# Fitting a nanobody to a charged helical surface

How can a binder grip a surface whose side chains are mostly at home in water? This site on a bacterial ribosomal subunit interface protein is largely helical, and it mixes acidic, basic and amide groups with a few small nonpolar ones. Covering a polar group strips away its water, a cost that new contacts must repay.

Target sequence: MQNPLEITYHDIPHNATVEAVIRQKFEKLRTASPNVTKCHVVLERLSKHHHKANMACARLDLKIAHFEDIVITEKCLEDTASLKSAVLKIFKHGLDLAHKHKQRRADHKRLPLRDLVAEEPVAAGEEE

Starting nanobody: EVQLVESGGGLVQAGGSLRLSCVASGIGASLNFAAWYRQPPGNERDWVATITPGRTDYADSVKGRFTVSRDNAKNTLYLQMNSLEPEDTATYYCWDMDREIWGQGTLVTVSS

Here is the predicted structure of the unmutated complex.
Amino acid sequence: MQNPLEITYHDIPHNATVEAVIRQKFEKLRTASPNVTKCHVVLERLSKHHHKANMACARLDLKIAHFEDIVITEKCLEDTASLKSAVLKIFKHGLDLAHKHKQRRADHKRLPLRDLVAEEPVAAGEEE
Amino acid sequence: EVQLVESGGGLVQAGGSLRLSCVASGIGASLNFAAWYRQPPGNERDWVATITPGRTDYADSVKGRFTVSRDNAKNTLYLQMNSLEPEDTATYYCWDMDREIWGQGTLVTVSS
Repeated sequence: MQNPLEITYHDIPHNATVEAVIRQKFEKLRTASPNVTKCHVVLERLSKHHHKANMACARLDLKIAHFEDIVITEKCLEDTASLKSAVLKIFKHGLDLAHKHKQRRADHKRLPLRDLVAEEPVAAGEEE
Repeated sequence: EVQLVESGGGLVQAGGSLRLSCVASGIGASLNFAAWYRQPPGNERDWVATITPGRTDYADSVKGRFTVSRDNAKNTLYLQMNSLEPEDTATYYCWDMDREIWGQGTLVTVSS
């Protein structure tokens, strides 16, 4: 299978430290959700300040077979630590949504479920 | 404490081959989720290849020429580099994904 990860830097310098974290988190996501067909991470500068830290964001675009695309954005400061934190947050959220997608497919095969967004699967008392 | 040490770099002519090694040592050392990166002179580190359980991935620029592999008994990661080109000149680094640890690097110089 071709590597589905794409990383784009828009108006923000390439950052090898942040990129390594992105690749780490993608490999964990891909292991947990092998039906991911595309993962696009965009690191983007949102504002420019000559003597202050700039605002930036990390955006995660996930394509999962037979599921609506997932888009998650986290704003942060442009420094390496803040970008790393934003990347951790978007991947954690992406993994959570990918898990809910997987569970909705499993429940659909056995029992149709309405909207899982409103309730946690455990709180709803659904199978297991 | 885990340490990574790369070796096998050197000077090679274009079209040649080199095999790099990365040995992980220390308590709990393993390379289950690992990668090779390279840093060309004057540039940032670029991803080269990743190896995870049951999977390998390569940057487009090295597909078909480079092969990553692992010997778990020796806690050693390998990078076989064939059909080397001058643009492959770089310091090559091993990276442990789980521990976020880099090795010290090994220099590869490809002359035309």

All structures and outcomes here are computed predictions, untested by experiment. Residues are numbered sequentially along each chain, not by an antibody scheme. Every swap is in the nanobody, and each trial is compared with the parent sequence, the best design up to that point.

## Trial 1: D57→S/W95→H/E100→M

In CDR2, D57 touches target N3 and forms a salt bridge with target R30, but lies near the like-charged target E27. In CDR3, W95 rests on target A20 and E100 hydrogen-bonds to target Q24. What happens when all three change?

The variant is a better predicted binder and becomes the parent sequence. S57 still meets target N3, H95 only grazes target A20, and M100 spreads across target A20, V21 and Q24. Nonpolar coverage and reduced repulsion may outweigh the lost polar bonds, though no single swap can be credited.

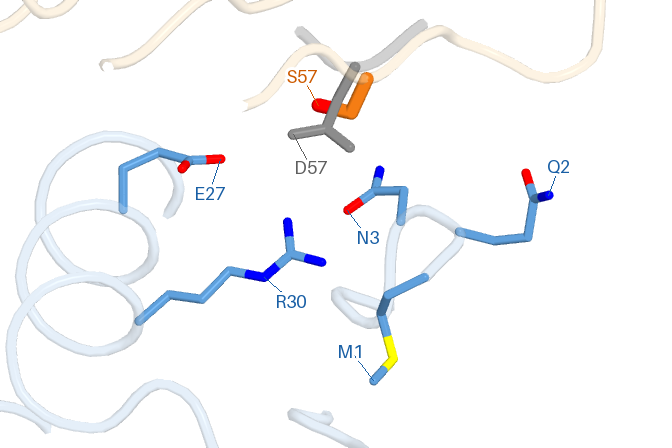
D57→S, with the old side chain gray, the new one orange, and target residues including N3, E27 and R30 blue. In every panel, a dashed line is a polar contact in that particular model; the text goes by what most predictions agree on, which may be fewer bonds.

## Trial 2: F33→N

F33, in CDR1, lies against target E27 and K28. How does a small amide fare there?

It makes a far poorer predicted binder, with no reliable placement on the target. The ring probably covers the carbon stems of those charged residues, which short, polar asparagine would do badly.

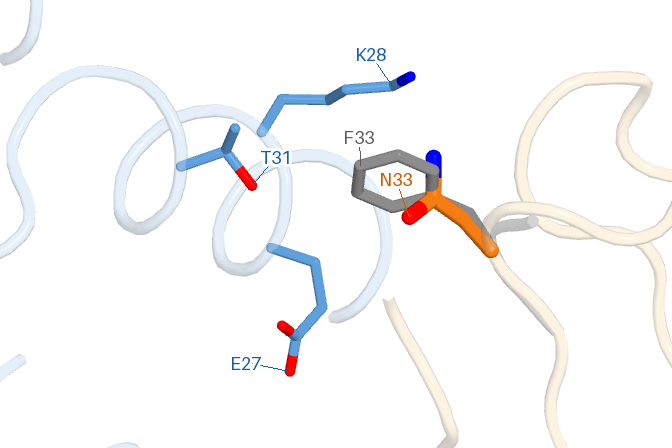
F33→N overlaid on the parent pose, near target E27 and K28.

## Trial 3: D98→N

D98, in CDR3, forms a salt bridge with target K28. What follows from removing its charge while keeping its shape?

A better predicted binder results, and N98 is carried forward. It hydrogen-bonds to target K28, while binder T52 gains a hydrogen bond to target E27. The amide may preserve a useful contact at a lower cost in shed water.

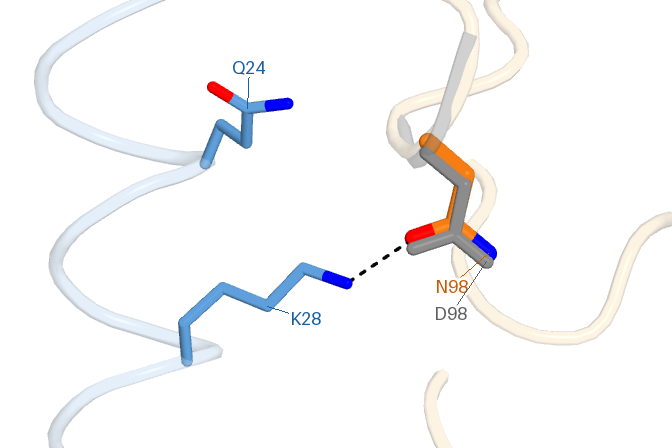
D98→N beside target Q24 and K28.

## Trial 4: T50→H/R55→W/N98→R

In CDR2, T50 touches target E27, and R55 leans on target R30 despite their shared charge. N98 bonds to target K28. What do three bulkier residues do?

They yield a much poorer predicted binder. H50 hydrogen-bonds to target E27 and W55 lies against target R30, but R98 loses the lysine contact and merely brushes target Q24. Repulsion from that lysine or the added bulk could be responsible.

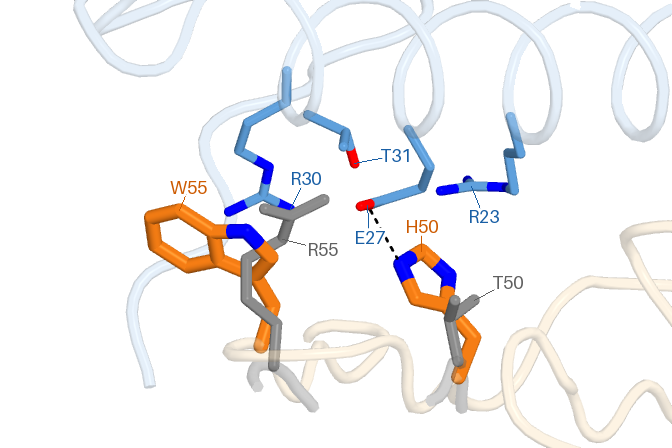
R55→W and T50→H with target R23, E27 and R30.

## Trial 5: T50→V

T50 sits against target E27. Does exchanging its hydroxyl for a methyl matter?

The valine variant is a far poorer predicted binder and has no dependable pose. Since the shapes are similar, the hydroxyl seems important, although the parent's contacts do not show why.

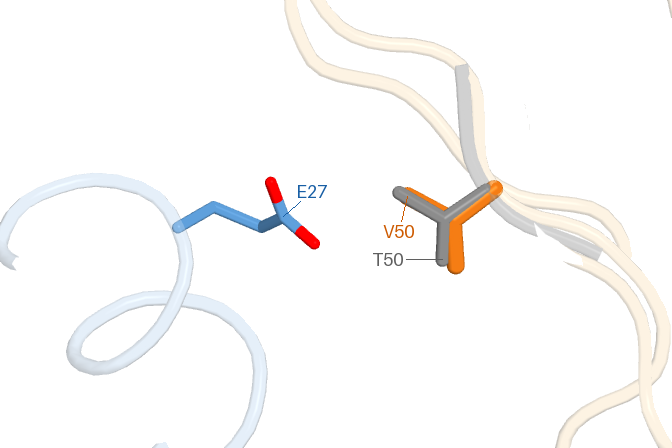
T50→V overlaid on the parent pose, beside target E27.

## Trial 6: S57→A

S57 contacts target N3. What is the effect of deleting its oxygen?

This leaves a much poorer predicted binder, whose position on the target is uncertain. A small polar group may suit these surroundings, but one packing contact hardly explains so large an effect.

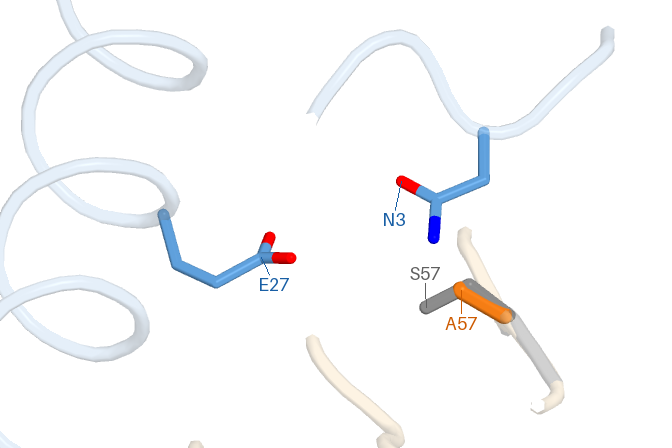
S57→A on the parent pose, with target N3 and E27.

## Trial 7: F33→V

F33 rests on target E27. How does a smaller side chain that is still nonpolar compare?

With valine, the nanobody is a poorer predicted binder. V33 makes no lasting contact, and binder T50, T52 and M97 each lose an interaction with target E27. Valine apparently lacks the reach to support this cluster.

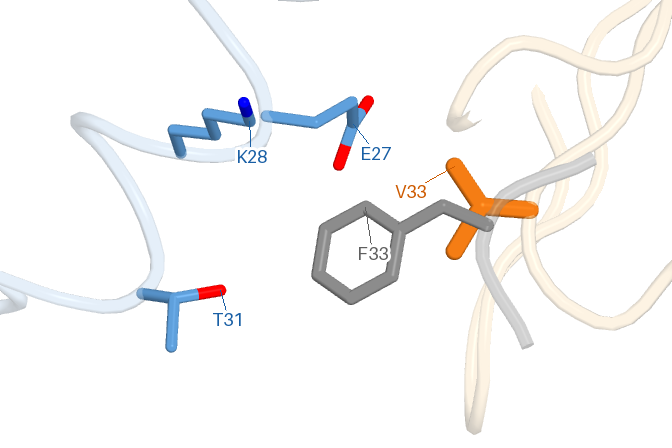
F33→V near target E27, K28 and T31.

## Trial 8: R55→A/H95→Y/M97→R

R55 meets target R30, and H95 grazes target A20. M97, in CDR3, lies against target R23 and E27 and has a backbone hydrogen bond with target Q24. What comes of replacing the three together?

The combination is a far poorer predicted binder that cannot be placed with confidence. R97 might repel target R23, but its effect cannot be separated from the others.

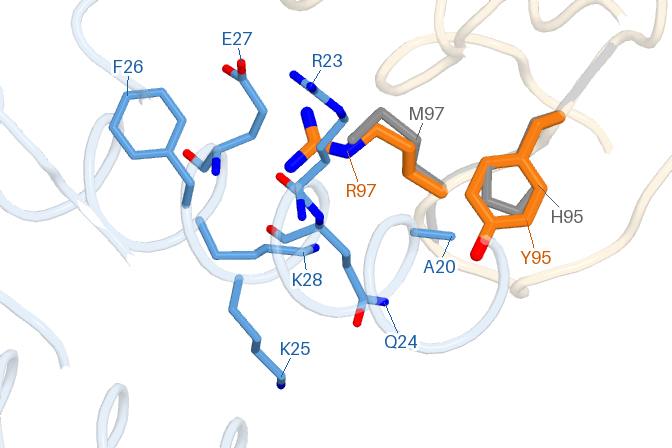
M97→R and H95→Y on the parent pose, with target A20, R23, Q24 and E27.

## Trial 9: M97→Q/N98→L/M100→L

M97 spans target R23, Q24 and E27, N98 bonds to target K28, and M100 covers target A20, V21 and Q24. How does CDR3 respond to an amide and two leucines?

A much poorer predicted binder emerges, without a trustworthy pose. Leucine cannot make the side-chain hydrogen bond of N98, and losing either flexible methionine may also spoil the fit.

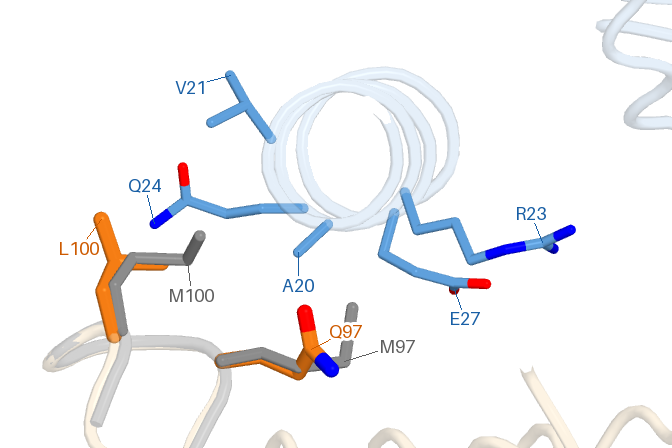
M100→L and M97→Q on the parent pose, along target A20, V21, R23, Q24 and E27.

## Trial 10: R55→A

R55 presses against target R30, bringing two positive charges close. What does trimming it to alanine achieve?

The trimmed design is a poorer predicted binder. A55 scarcely reaches target R30, and binder T52 loses its hydrogen bond to target E27. Relief from repulsion seemingly fails to repay the lost contact.

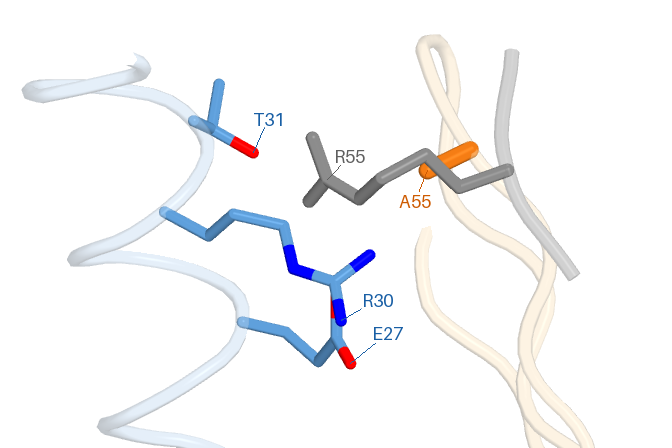
R55→A with target E27, R30 and T31.

## Trial 11: F33→Q/S57→Q/H95→V

F33 touches target E27, S57 meets target N3, and H95 brushes target A20. What if they become two glutamines and a valine?

The result is a far poorer predicted binder, with no convincing docked arrangement. A polar residue at binder position 33 echoes trial 2, though either other swap could contribute.

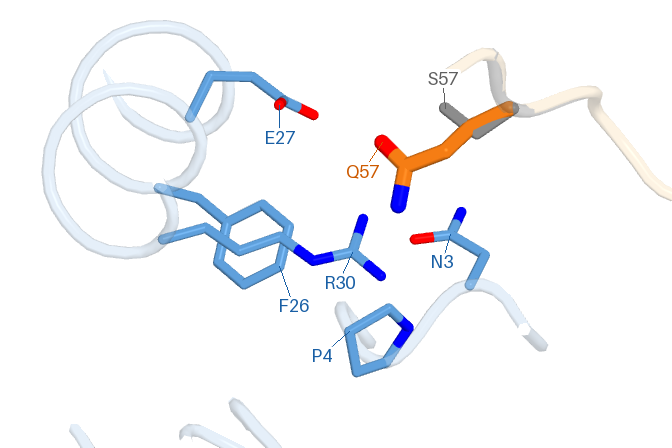
S57→Q on the parent pose, near target N3, E27 and R30.

## Trial 12: F33→A

The ring of F33 covers part of target E27. How does a lone methyl group perform instead?

Alanine gives a much poorer predicted binder, and its contacts cannot be assigned reliably. The drop exceeds that with valine, suggesting that nonpolar reach matters here.

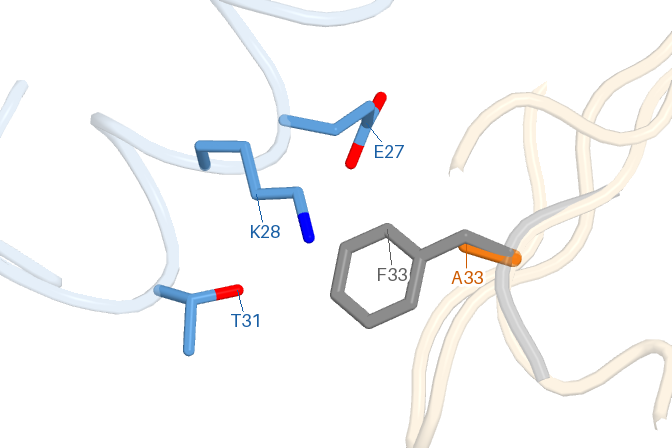
F33→A on the parent pose, with target E27, K28 and T31.

## Trial 13: F33→Y/T52→H/S57→G

F33 and the CDR2 residue T52 both touch target E27, the latter with a hydrogen bond, while S57 meets target N3. What happens when the first two grow and the third loses its side chain?

This design is a far poorer predicted binder and finds no clear pose. Crowding around target E27 is plausible, as is a penalty for removing the serine hydroxyl.

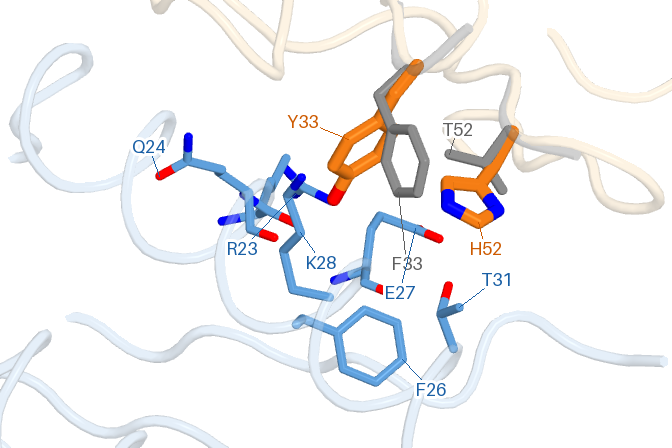
F33→Y and T52→H on the parent pose, around target E27, K28 and T31.

## Trial 14: M100→S

M100 stretches over target A20, V21 and Q24. How does a short hydrogen-bonding residue compare?

Serine makes the nanobody a much poorer predicted binder. S100 bonds to target Q24, but the pose shifts and binder T52 loses its bond to target E27. One polar link appears to be no substitute for covering the nonpolar patch.

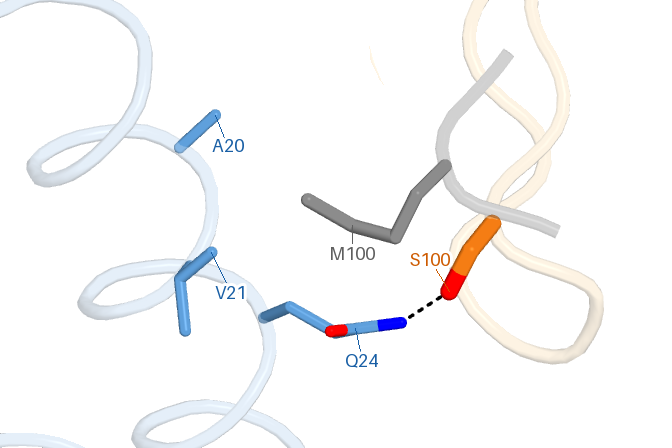
M100→S facing target A20, V21 and Q24.

## Trial 15: T52→V/R55→A/M100→R

T52 bonds to target E27, R55 contacts target R30, and M100 covers target A20, V21 and Q24. Where do two nonpolar residues and a new arginine lead?

They lead to a far poorer predicted binder with an unresolved pose. R55→A was already unfavorable alone, and a charge over the nonpolar patch probably adds to the cost.

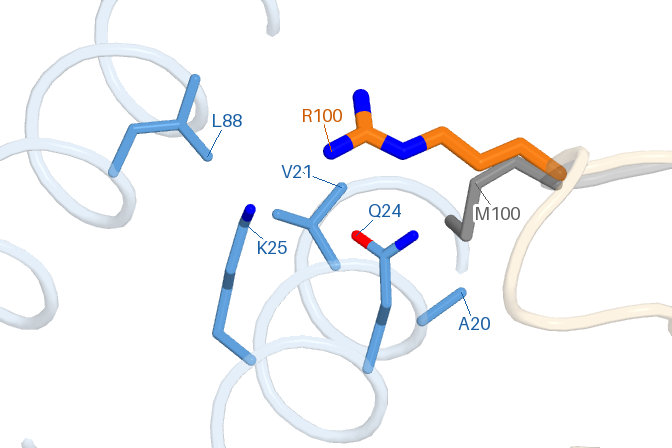
M100→R on the parent pose, near target A20, V21, Q24 and K25.

## Trial 16: F33→M/T52→V/R55→S

F33 and T52 sit against target E27, with T52 also hydrogen-bonded to it, and R55 adjoins target R30. What do methionine, valine and serine bring?

Together they make a better predicted binder, which becomes the parent sequence. S55 hydrogen-bonds to target R30, V52 rests on target E27, and M33 lightly touches target Q24 and E27. Binder R45 and H95 settle against target A16 and A20 respectively, while binder M97 leaves target E27. Trading repulsion for a hydrogen bond is an appealing explanation, but the gain belongs to the three swaps jointly.

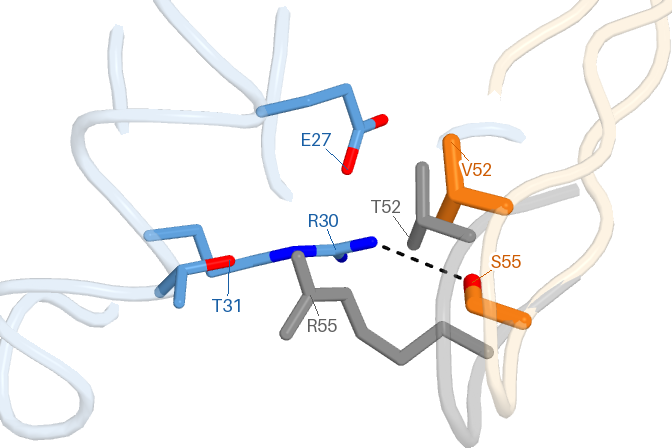
R55→S and T52→V with target E27, R30 and T31.

## Trial 17: T50→Y

T50 now only skims target E27. What does a large aromatic side chain do here?

The tyrosine variant is a far poorer predicted binder, lacking a credible pose. It keeps a hydroxyl but holds it much farther out, so this position may need both compactness and polarity.

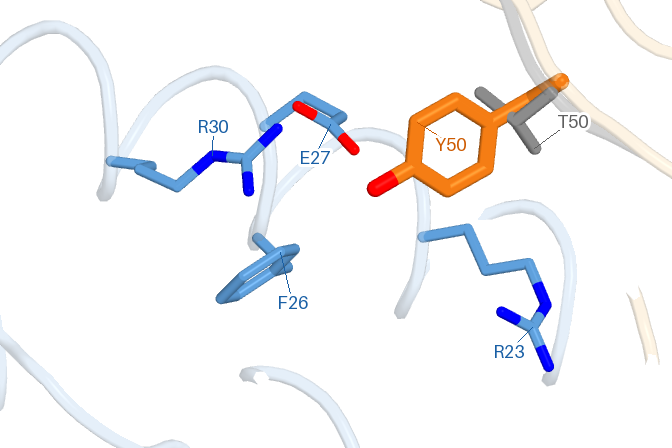
T50→Y on the parent pose, among target R23, F26, E27 and R30.

## Trial 18: S55→T/Y58→I/H95→F

S55 bonds to target R30, Y58 in CDR2 has no persistent target contact, and H95 rests on target A20. How do three more hydrophobic replacements fare?

A much poorer predicted binder is the outcome. T55 hardly reaches target R30, and I58 likewise makes no lasting contact. F95 stays on target A20, but binder W102 loses its contact there. The missing hydrogen bond and disturbed packing may both matter.

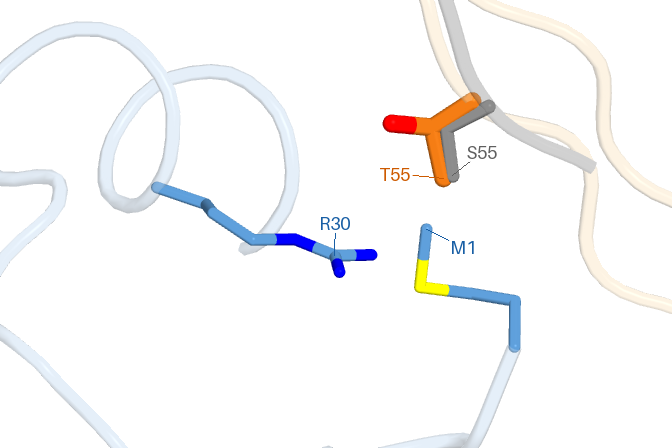
S55→T beside target M1 and R30.

## What this target wants from a binder

The best design comes from trial 16 and carries F33→M/T52→V/R55→S/D57→S/W95→H/D98→N/E100→M. It is a far better predicted binder than the start, with a confidently modelled interface.

Final nanobody: EVQLVESGGGLVQAGGSLRLSCVASGIGASLNMAAWYRQPPGNERDWVATIVPGSTSYADSVKGRFTVSRDNAKNTLYLQMNSLEPEDTATYYCHDMNRMIWGQGTLVTVSS

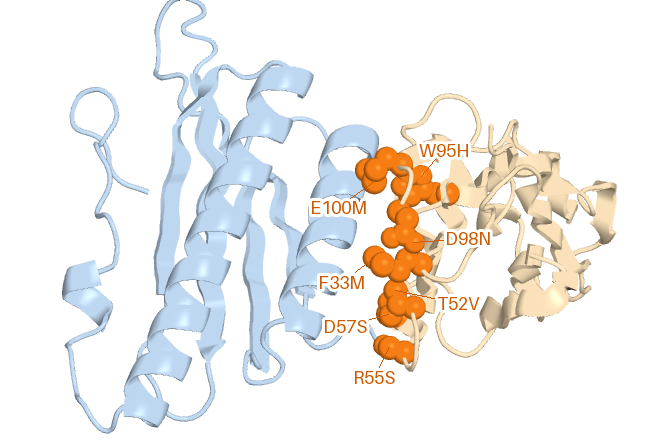
The final complex, with the target pale blue, the binder pale orange, and side chains that differ from the start as orange spheres.

The predictions favor covering the target's small nonpolar patch. Binder Y37, H95, M100 and W102 surround target A20, and the long, flexible M100 also reaches target V21 and Q24. Binder W47 and M97 lie against target R23, with M97 adding a backbone hydrogen bond to target Q24. Framework residues E44 and R45 extend the interface to target H14 and A16.

Near the target's charges, the predictions favor neutral partners: serine at binder position 55 to bond with target R30 and valine at 52 against target E27, in combination with methionine at 33. They also favor keeping the small polar T50, S57 and N98, although none is a main contact in the final model.

The swaps to avoid, by these predictions, are short or polar residues at 33, serine at 100, alanine at 55, bulk at 50, and loss of the hydroxyl at 50 or 57.